Engineer: The target is a cupin domain-containing protein: MHRFNDQYPVEIREKMKGGTGSVRFEHIWKKNSDEEMHSGCRQFSRLTLAPGCSVGKHGHQGEEEIYYILSGHVRTLDNGEWIELGPGDATICRSGEEHAMECVGPEPCVYLAVVIVY

The starting binder is a nanobody, numbered sequentially along its chain: QVQLQESGGGSVQAGGSLTLSCAASGYDDNILYIGWFRQAPGKENEGVAAIFSRSGRTTYADSVKGRFTISRDNAKDTVYLRMNSLKPEDTAIYYCASRDINDEEPGRYNYWGQGTQVTVSS

This is the structural model for those sequences.
Amino acid sequence: MHRFNDQYPVEIREKMKGGTGSVRFEHIWKKNSDEEMHSGCRQFSRLTLAPGCSVGKHGHQGEEEIYYILSGHVRTLDNGEWIELGPGDATICRSGEEHAMECVGPEPCVYLAVVIVY
Amino acid sequence: QVQLQESGGGSVQAGGSLTLSCAASGYDDNILYIGWFRQAPGKENEGVAAIFSRSGRTTYADSVKGRFTISRDNAKDTVYLRMNSLKPEDTAIYYCASRDINDEEPGRYNYWGQGTQVTVSS
């Protein structure tokens, strides 16, 4: 099974998790039925935040979320510590942990998000 | 306390160059970045460029990529914005600002300079 870059379904979420502005999702694969994904991975998406937009602080339970930065710059909250990330950097929020993300600087940020259920 | 002071503004013809300086004092490890912002008459303030304190990475608005370069000295006391190939639409008041990495308010800039005018004539 394959998908081309121009075939990803788009979802826009406003003020995600109490954040600022909108988050643009491009769902590379998102579990809607057992036919698409059979592993514990329930979401593999490309996300875009415009400058100053954010995903508010939230946690995960019984799952983990990995971010990998493709372009632009962010500050991310990693269990109470804000860290700058840029292209090629990654962060993980495990079950019982909290995270947040904000696009910083004048460019949009684009990143991959992977959610794996335990 | 971080204090920021811009210098190097002025008037130039289209295609010309200017270098802005942002002198920083009270600089510490909590600074996420120092950035340049501009506000043209009747327009909203926009980010132009930033240099990240920890990583040294630089980032630019699309409108200035390839024309503007942000840099800092080895002591990190001064941040420069070298502006080449200037256009009339670059006419604005330019501000440097710093942002604390631990500020809980999204989009907040903790310290601002007073601004320096750049005027680009046709």

Analyst: Every structure and binding outcome here is a prediction from modelled complexes, not a measurement.

Engineer: What happens to binding when the binder carries Asp103Gln in CDR3?

Analyst: Predicted binding deteriorates sharply, so the starting design remains the incumbent. Asp103 makes a backbone hydrogen bond to target Arg75, whereas the variant has no reliable placement. Glutamine keeps the backbone atoms, so the loss may involve loop shape or the missing negative charge near that arginine.

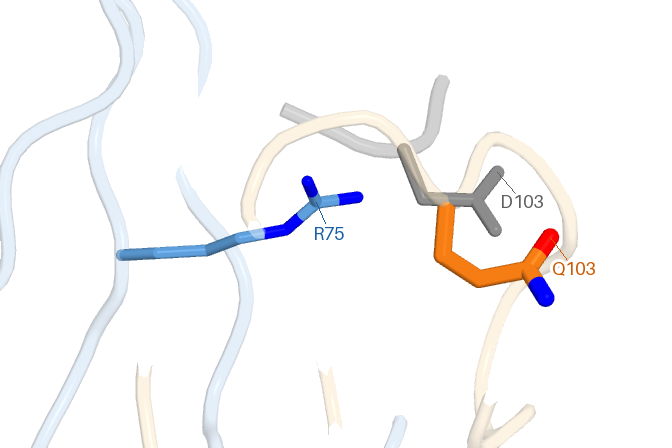
Asp103Gln is overlaid on the earlier pose, with the old side chain gray, the new one orange and target Arg75 blue. The close-ups each come from a single predicted structure, whose polar contacts are dashed; the discussion ignores those that don't recur across predictions.

Engineer: Categorise Pro106Trp, also in CDR3: affinity-enhancing, affinity-reducing or affinity-neutral.

Analyst: Affinity-enhancing, by prediction, and it becomes the incumbent. The proline only grazes target Thr20, Ser54, Arg75 and Glu102. Tryptophan lies against target Gly19, Ser54, Gly56, Trp82 and Glu102, and hydrogen-bonds to the backbone of Gly18. Glycines leave their backbone accessible, which plausibly suits a broad ring carrying its own hydrogen-bond donor.

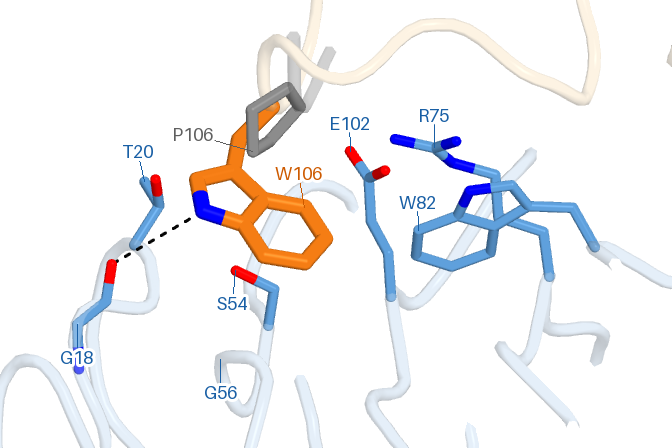
Pro106Trp is shown with target Gly18, Ser54, Gly56, Trp82 and Glu102.

Engineer: With Trp106 carried forward, which way does Ile101Trp/Trp106Ile shift affinity?

Analyst: Downward; predicted affinity drops steeply. In the incumbent's CDR3, Ile101 rests against target Trp82 and Ile83 and makes a backbone hydrogen bond to Arg75. Swapping it with Trp106 leaves no dependable pose. Composition is unchanged, so where each hydrophobic shape sits appears to matter, though neither replacement can be blamed individually.

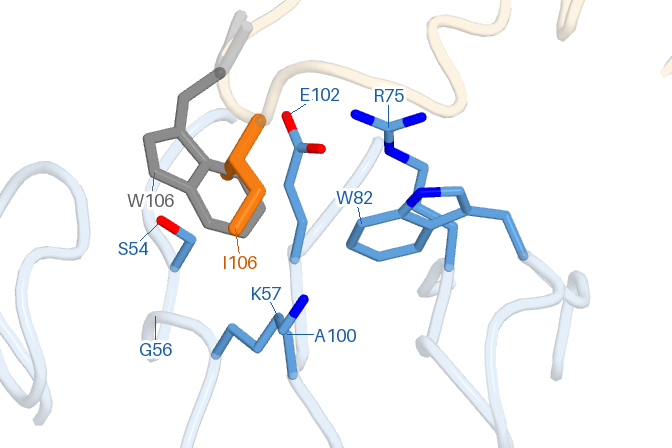
Trp106Ile is shown with target Ser54, Gly56, Trp82 and Glu102.

Engineer: Give me a call on Phe52Ala in CDR2: keep, cut or indifferent?

Analyst: Cut; modelled binding worsens greatly. Phe52 sits against target His73, Glu84 and Val104, and the alanine variant cannot be placed with confidence. A methyl group probably leaves most of the ring's space empty.

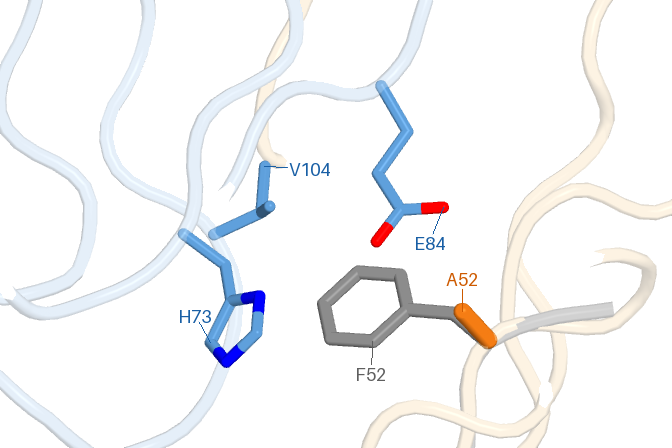
Phe52Ala is overlaid on the earlier pose beside target His73, Glu84 and Val104.

Engineer: Does the Phe52Trp variant hold on to the target more tightly?

Analyst: Seemingly not; its predicted grip loosens a great deal. Tryptophan keeps an aromatic ring at this position, yet the pose becomes uncertain. The space beside target His73 and Val104 may be too confined for a fused double ring.

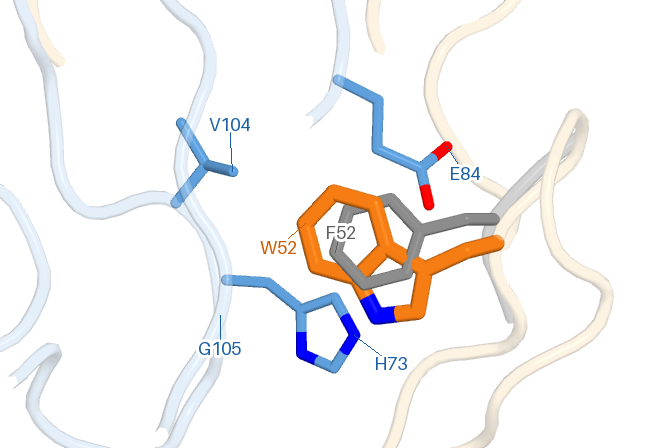
Phe52Trp is shown with target His73, Glu84, Val104 and Gly105.

Engineer: What happens to binding with Ser55His/Asn102Ser?

Analyst: It is expected to deteriorate badly. Ser55 in CDR2 hydrogen-bonds to target Glu84, while Asn102 in CDR3 only brushes target Arg75 and Trp82. Histidine may not reproduce the short hydroxyl's bond, but with two replacements and no trustworthy pose, the cause stays open.

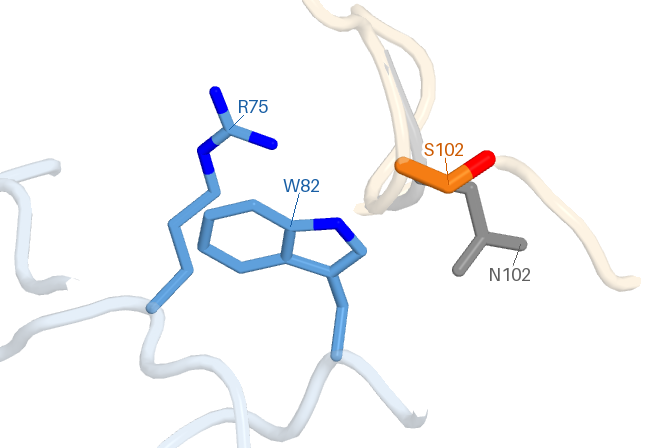
Asn102Ser is shown with target Arg75 and Trp82.

Engineer: How would you categorise Ile101Ala/Trp106Pro?

Analyst: Strongly affinity-reducing in the prediction. It gives up the tryptophan and trims the side chain that meets target Trp82 and Ile83, and no convincing complex emerges. The starting design forms a modelled interface with proline at 106, which suggests that shortening Ile101 adds a cost of its own.

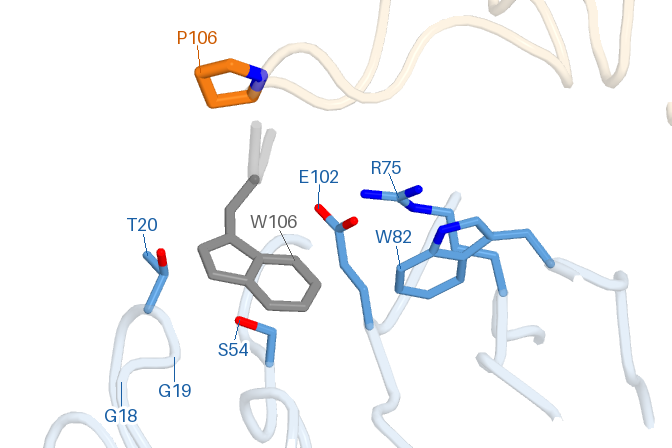
Trp106Pro is overlaid on the earlier pose beside target Gly18, Gly19, Ser54, Trp82 and Glu102.

Engineer: Predict the direction in which Phe52Asn shifts affinity.

Analyst: Downward; computed affinity falls a long way. The binder's placement is unresolved. A small polar amide is probably a poor substitute for the flat, nonpolar face that phenylalanine offers target His73 and Val104.

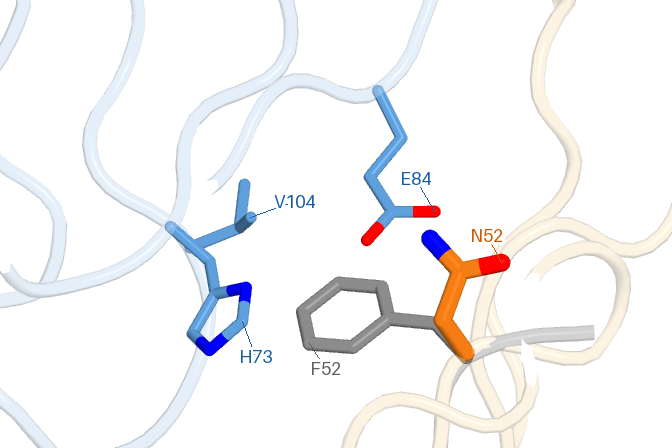
Phe52Asn is overlaid on the earlier pose beside target His73, Glu84 and Val104.

Engineer: Your call on Asn102Gly: keep, cut or indifferent?

Analyst: Cut; predicted binding is far weaker. The variant has no reliable pose, and Asn102's faint contact with target Arg75 and Trp82 does not explain so large a loss. Glycine may make the loop too flexible between binder Ile101 and Asp103, which both form backbone hydrogen bonds to the target.

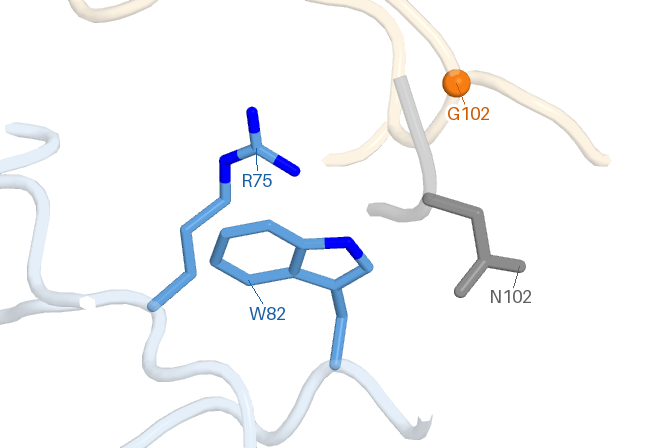
Asn102Gly is shown with target Arg75 and Trp82.

Engineer: Does Arg99Gly/Asp103Glu hold the target more tightly?

Analyst: Seemingly not; its modelled grip is much looser. Arg99 in CDR3 forms a salt bridge with target Glu102 but also lies near the like-charged target Arg75. Glycine removes both attraction and repulsion, while glutamate lengthens the acid at binder position 103. The resulting pose is uncertain, and either replacement could be responsible.

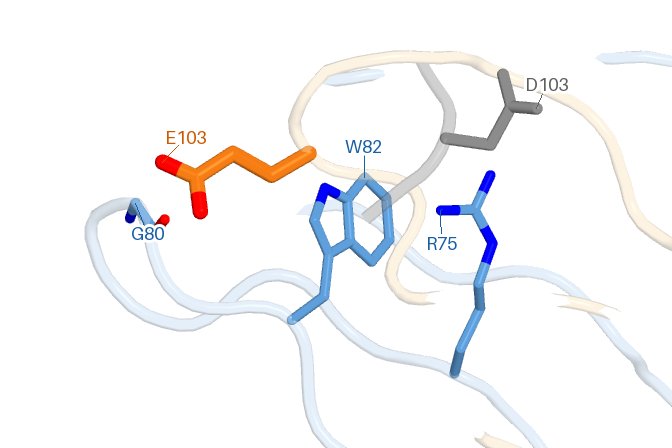
Asp103Glu is overlaid on the earlier pose beside target Arg75, Gly80 and Trp82.

Engineer: What happens when the binder carries Ser55Gly/Asn102Thr?

Analyst: Binding is predicted to deteriorate severely. Glycine removes the hydroxyl that bonds to target Glu84, and threonine branches close to the backbone, which might disturb CDR3 near target Trp82. There is no dependable pose, and this trial cannot separate the two effects.

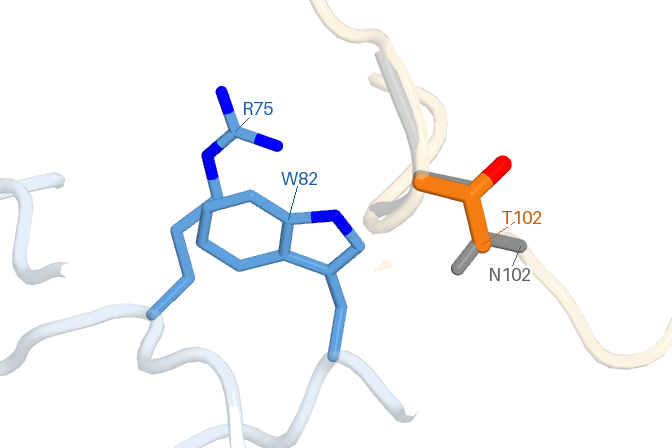
Asn102Thr is shown with target Arg75 and Trp82.

Engineer: Categorise Leu32Phe/Trp106Asn: enhancing, reducing or neutral.

Analyst: Heavily affinity-reducing, as computed. Leu32 in CDR1 nestles against target Arg75 and Val104 in the incumbent, while the variant finds no clear placement. Phenylalanine adds bulk there, and asparagine can donate a hydrogen bond but cannot cover tryptophan's area. Both may contribute.

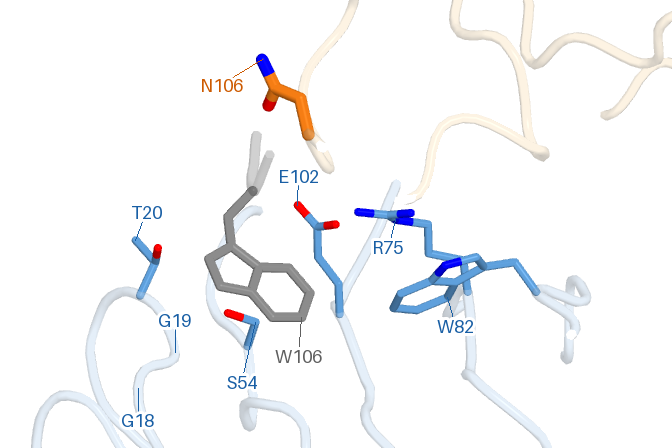
Trp106Asn is overlaid on the earlier pose beside target Gly18, Gly19, Ser54, Trp82 and Glu102.

Engineer: Which way does Phe52Met move affinity?

Analyst: Downward, by a wide predicted margin. Methionine is hydrophobic but flexible, and it yields no credible pose. With alanine, tryptophan and asparagine also losing, the target patch of His73, Glu84 and Val104 seems to favor phenylalanine's particular size and flatness.

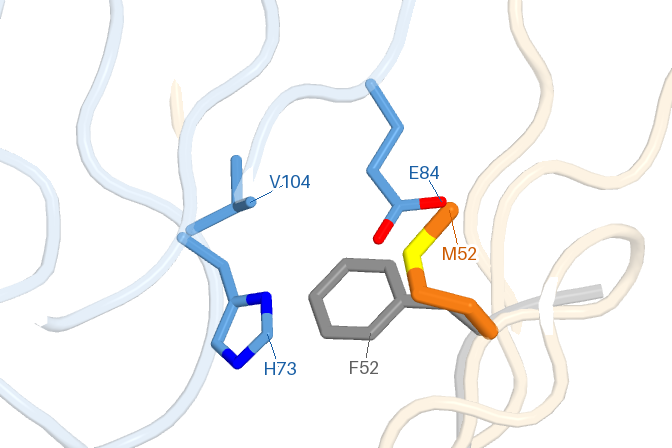
Phe52Met is overlaid on the earlier pose beside target His73, Glu84 and Val104.

Engineer: Keep, cut or indifferent on Ser55Leu/Thr58Ile, both in CDR2?

Analyst: Cut; expected binding is much worse. Leucine merely grazes target Glu84, where serine makes a hydrogen bond, and isoleucine loses Thr58's light touch on target His73. That glutamate gains a backbone hydrogen bond from binder Arg54 and contact with binder Ile101, apparently without making up the loss. A nonpolar group beside a carboxylate is a plausible cost, though it is not isolated here.

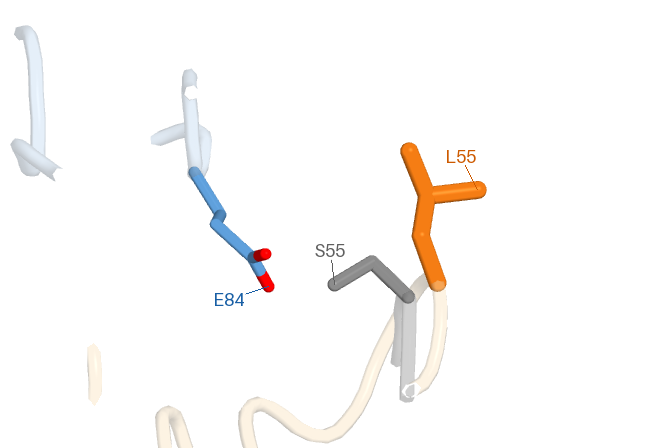
Ser55Leu is shown with target Glu84.

Engineer: Does Ser55Gly alone give a tighter hold?

Analyst: Seemingly not; the predicted hold weakens greatly. Glycine keeps no stable contact with the target. Binder Arg54 gains a backbone hydrogen bond to target Glu84, and binder Thr59 settles against target Glu107, but these apparently fall short. Losing serine's bond to Glu84, or loosening the loop, probably accounts for the drop.

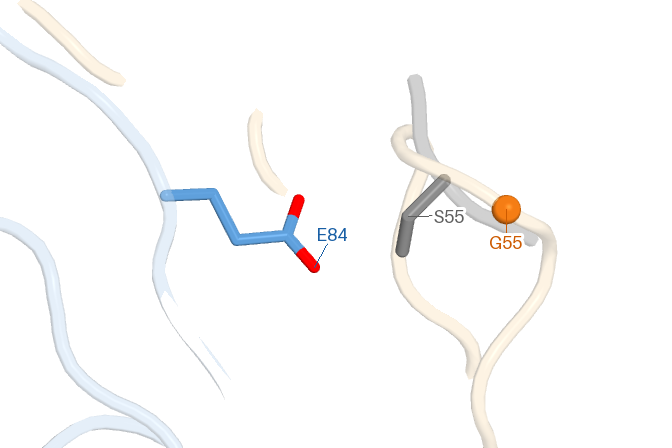
Ser55Gly is shown with target Glu84.

Engineer: What happens to binding with Tyr33Leu/Ser55Arg?

Analyst: Predicted binding improves, and both replacements join Trp106 in the incumbent. In CDR1, Tyr33 only skims target Val104 and Gly105, whereas leucine fits against Val104, a natural hydrophobic pairing. Arg55 trades serine's bond to target Glu84 for a salt bridge with target Asp89, and binder Arg57 gains a hydrogen bond to the backbone of target Pro87. Position 55 may therefore tolerate losing one acidic partner if it reaches another, but the credit belongs to the two replacements together.

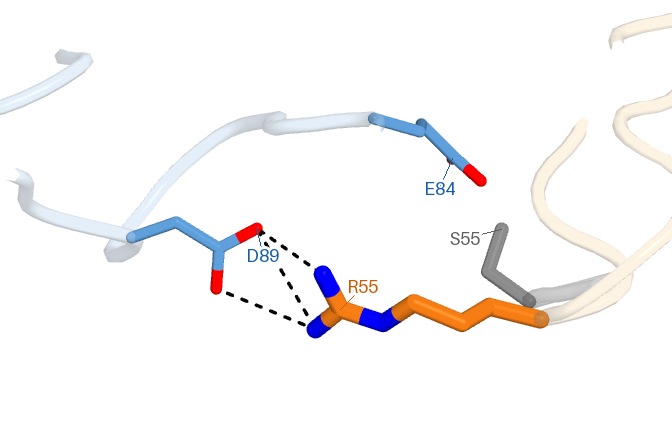
Ser55Arg is shown with target Glu84 and Asp89.

Engineer: Against that incumbent, categorise Leu32Phe/Gly107Ala.

Analyst: Affinity-reducing, with a large predicted loss. Phenylalanine meets target Arg75, Glu84 and Val104 just as leucine does, and Ala107 in CDR3 keeps glycine's backbone hydrogen bond to target Glu102. Binder Arg57 loses its bond to target Pro87, but the contacts hardly explain the size of the drop. Added bulk at either position may shift the fit.

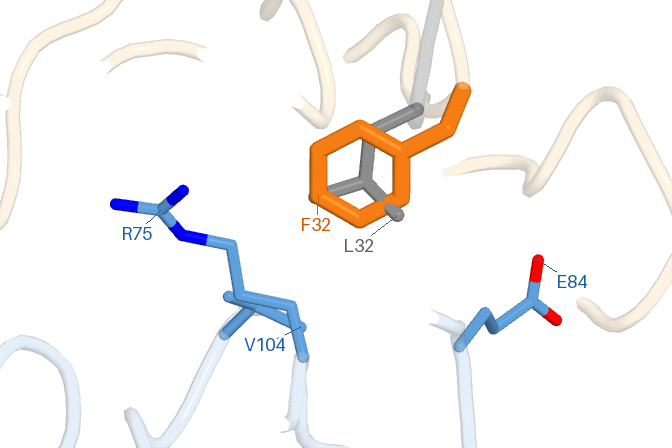
Leu32Phe is shown with target Arg75, Glu84 and Val104.

Engineer: Which design is best overall?

Analyst: The one carrying Tyr33Leu/Ser55Arg/Pro106Trp, which has a confidently modelled interface and is predicted to bind far better than the start: QVQLQESGGGSVQAGGSLTLSCAASGYDDNILLIGWFRQAPGKENEGVAAIFSRRGRTTYADSVKGRFTISRDNAKDTVYLRMNSLKPEDTAIYYCASRDINDEEWGRYNYWGQGTQVTVSS

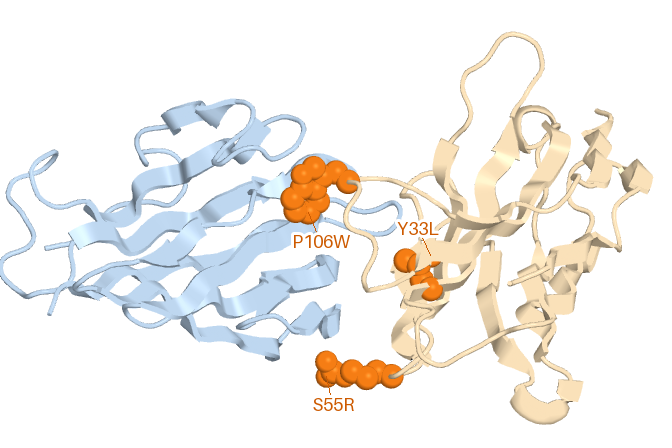
The final complex shows the target in pale blue and the binder in pale orange, with side chains that differ from the start as orange spheres.

Engineer: What does this target want from a binder?

Analyst: In CDR3, the predictions favor tryptophan at 106, spanning the target's surface from Gly18 and Gly19 to Trp82 and Glu102, and isoleucine at 101 against target Trp82 and Ile83. Binder positions 101, 103 and 107 supply backbone hydrogen bonds to target Arg75 and Glu102. Around target Val104, they favor phenylalanine at binder position 52 and leucines at 32 and 33.

They also favor positive side chains opposite the target's acids: binder Arg55 and Arg57 at Asp89, binder Arg99 at Glu102, and framework Lys65 at Glu107. Leu33 and Arg55 are supported only as a pair.

The predictions argue against replacing binder Phe52, putting glycine at 55 or 102, or putting glutamine at 103. Less directly, because the evidence comes from paired replacements, they discourage shrinking Trp106, resizing Ile101, removing Arg99, placing leucine at 55, or adding bulk at 32 and 107.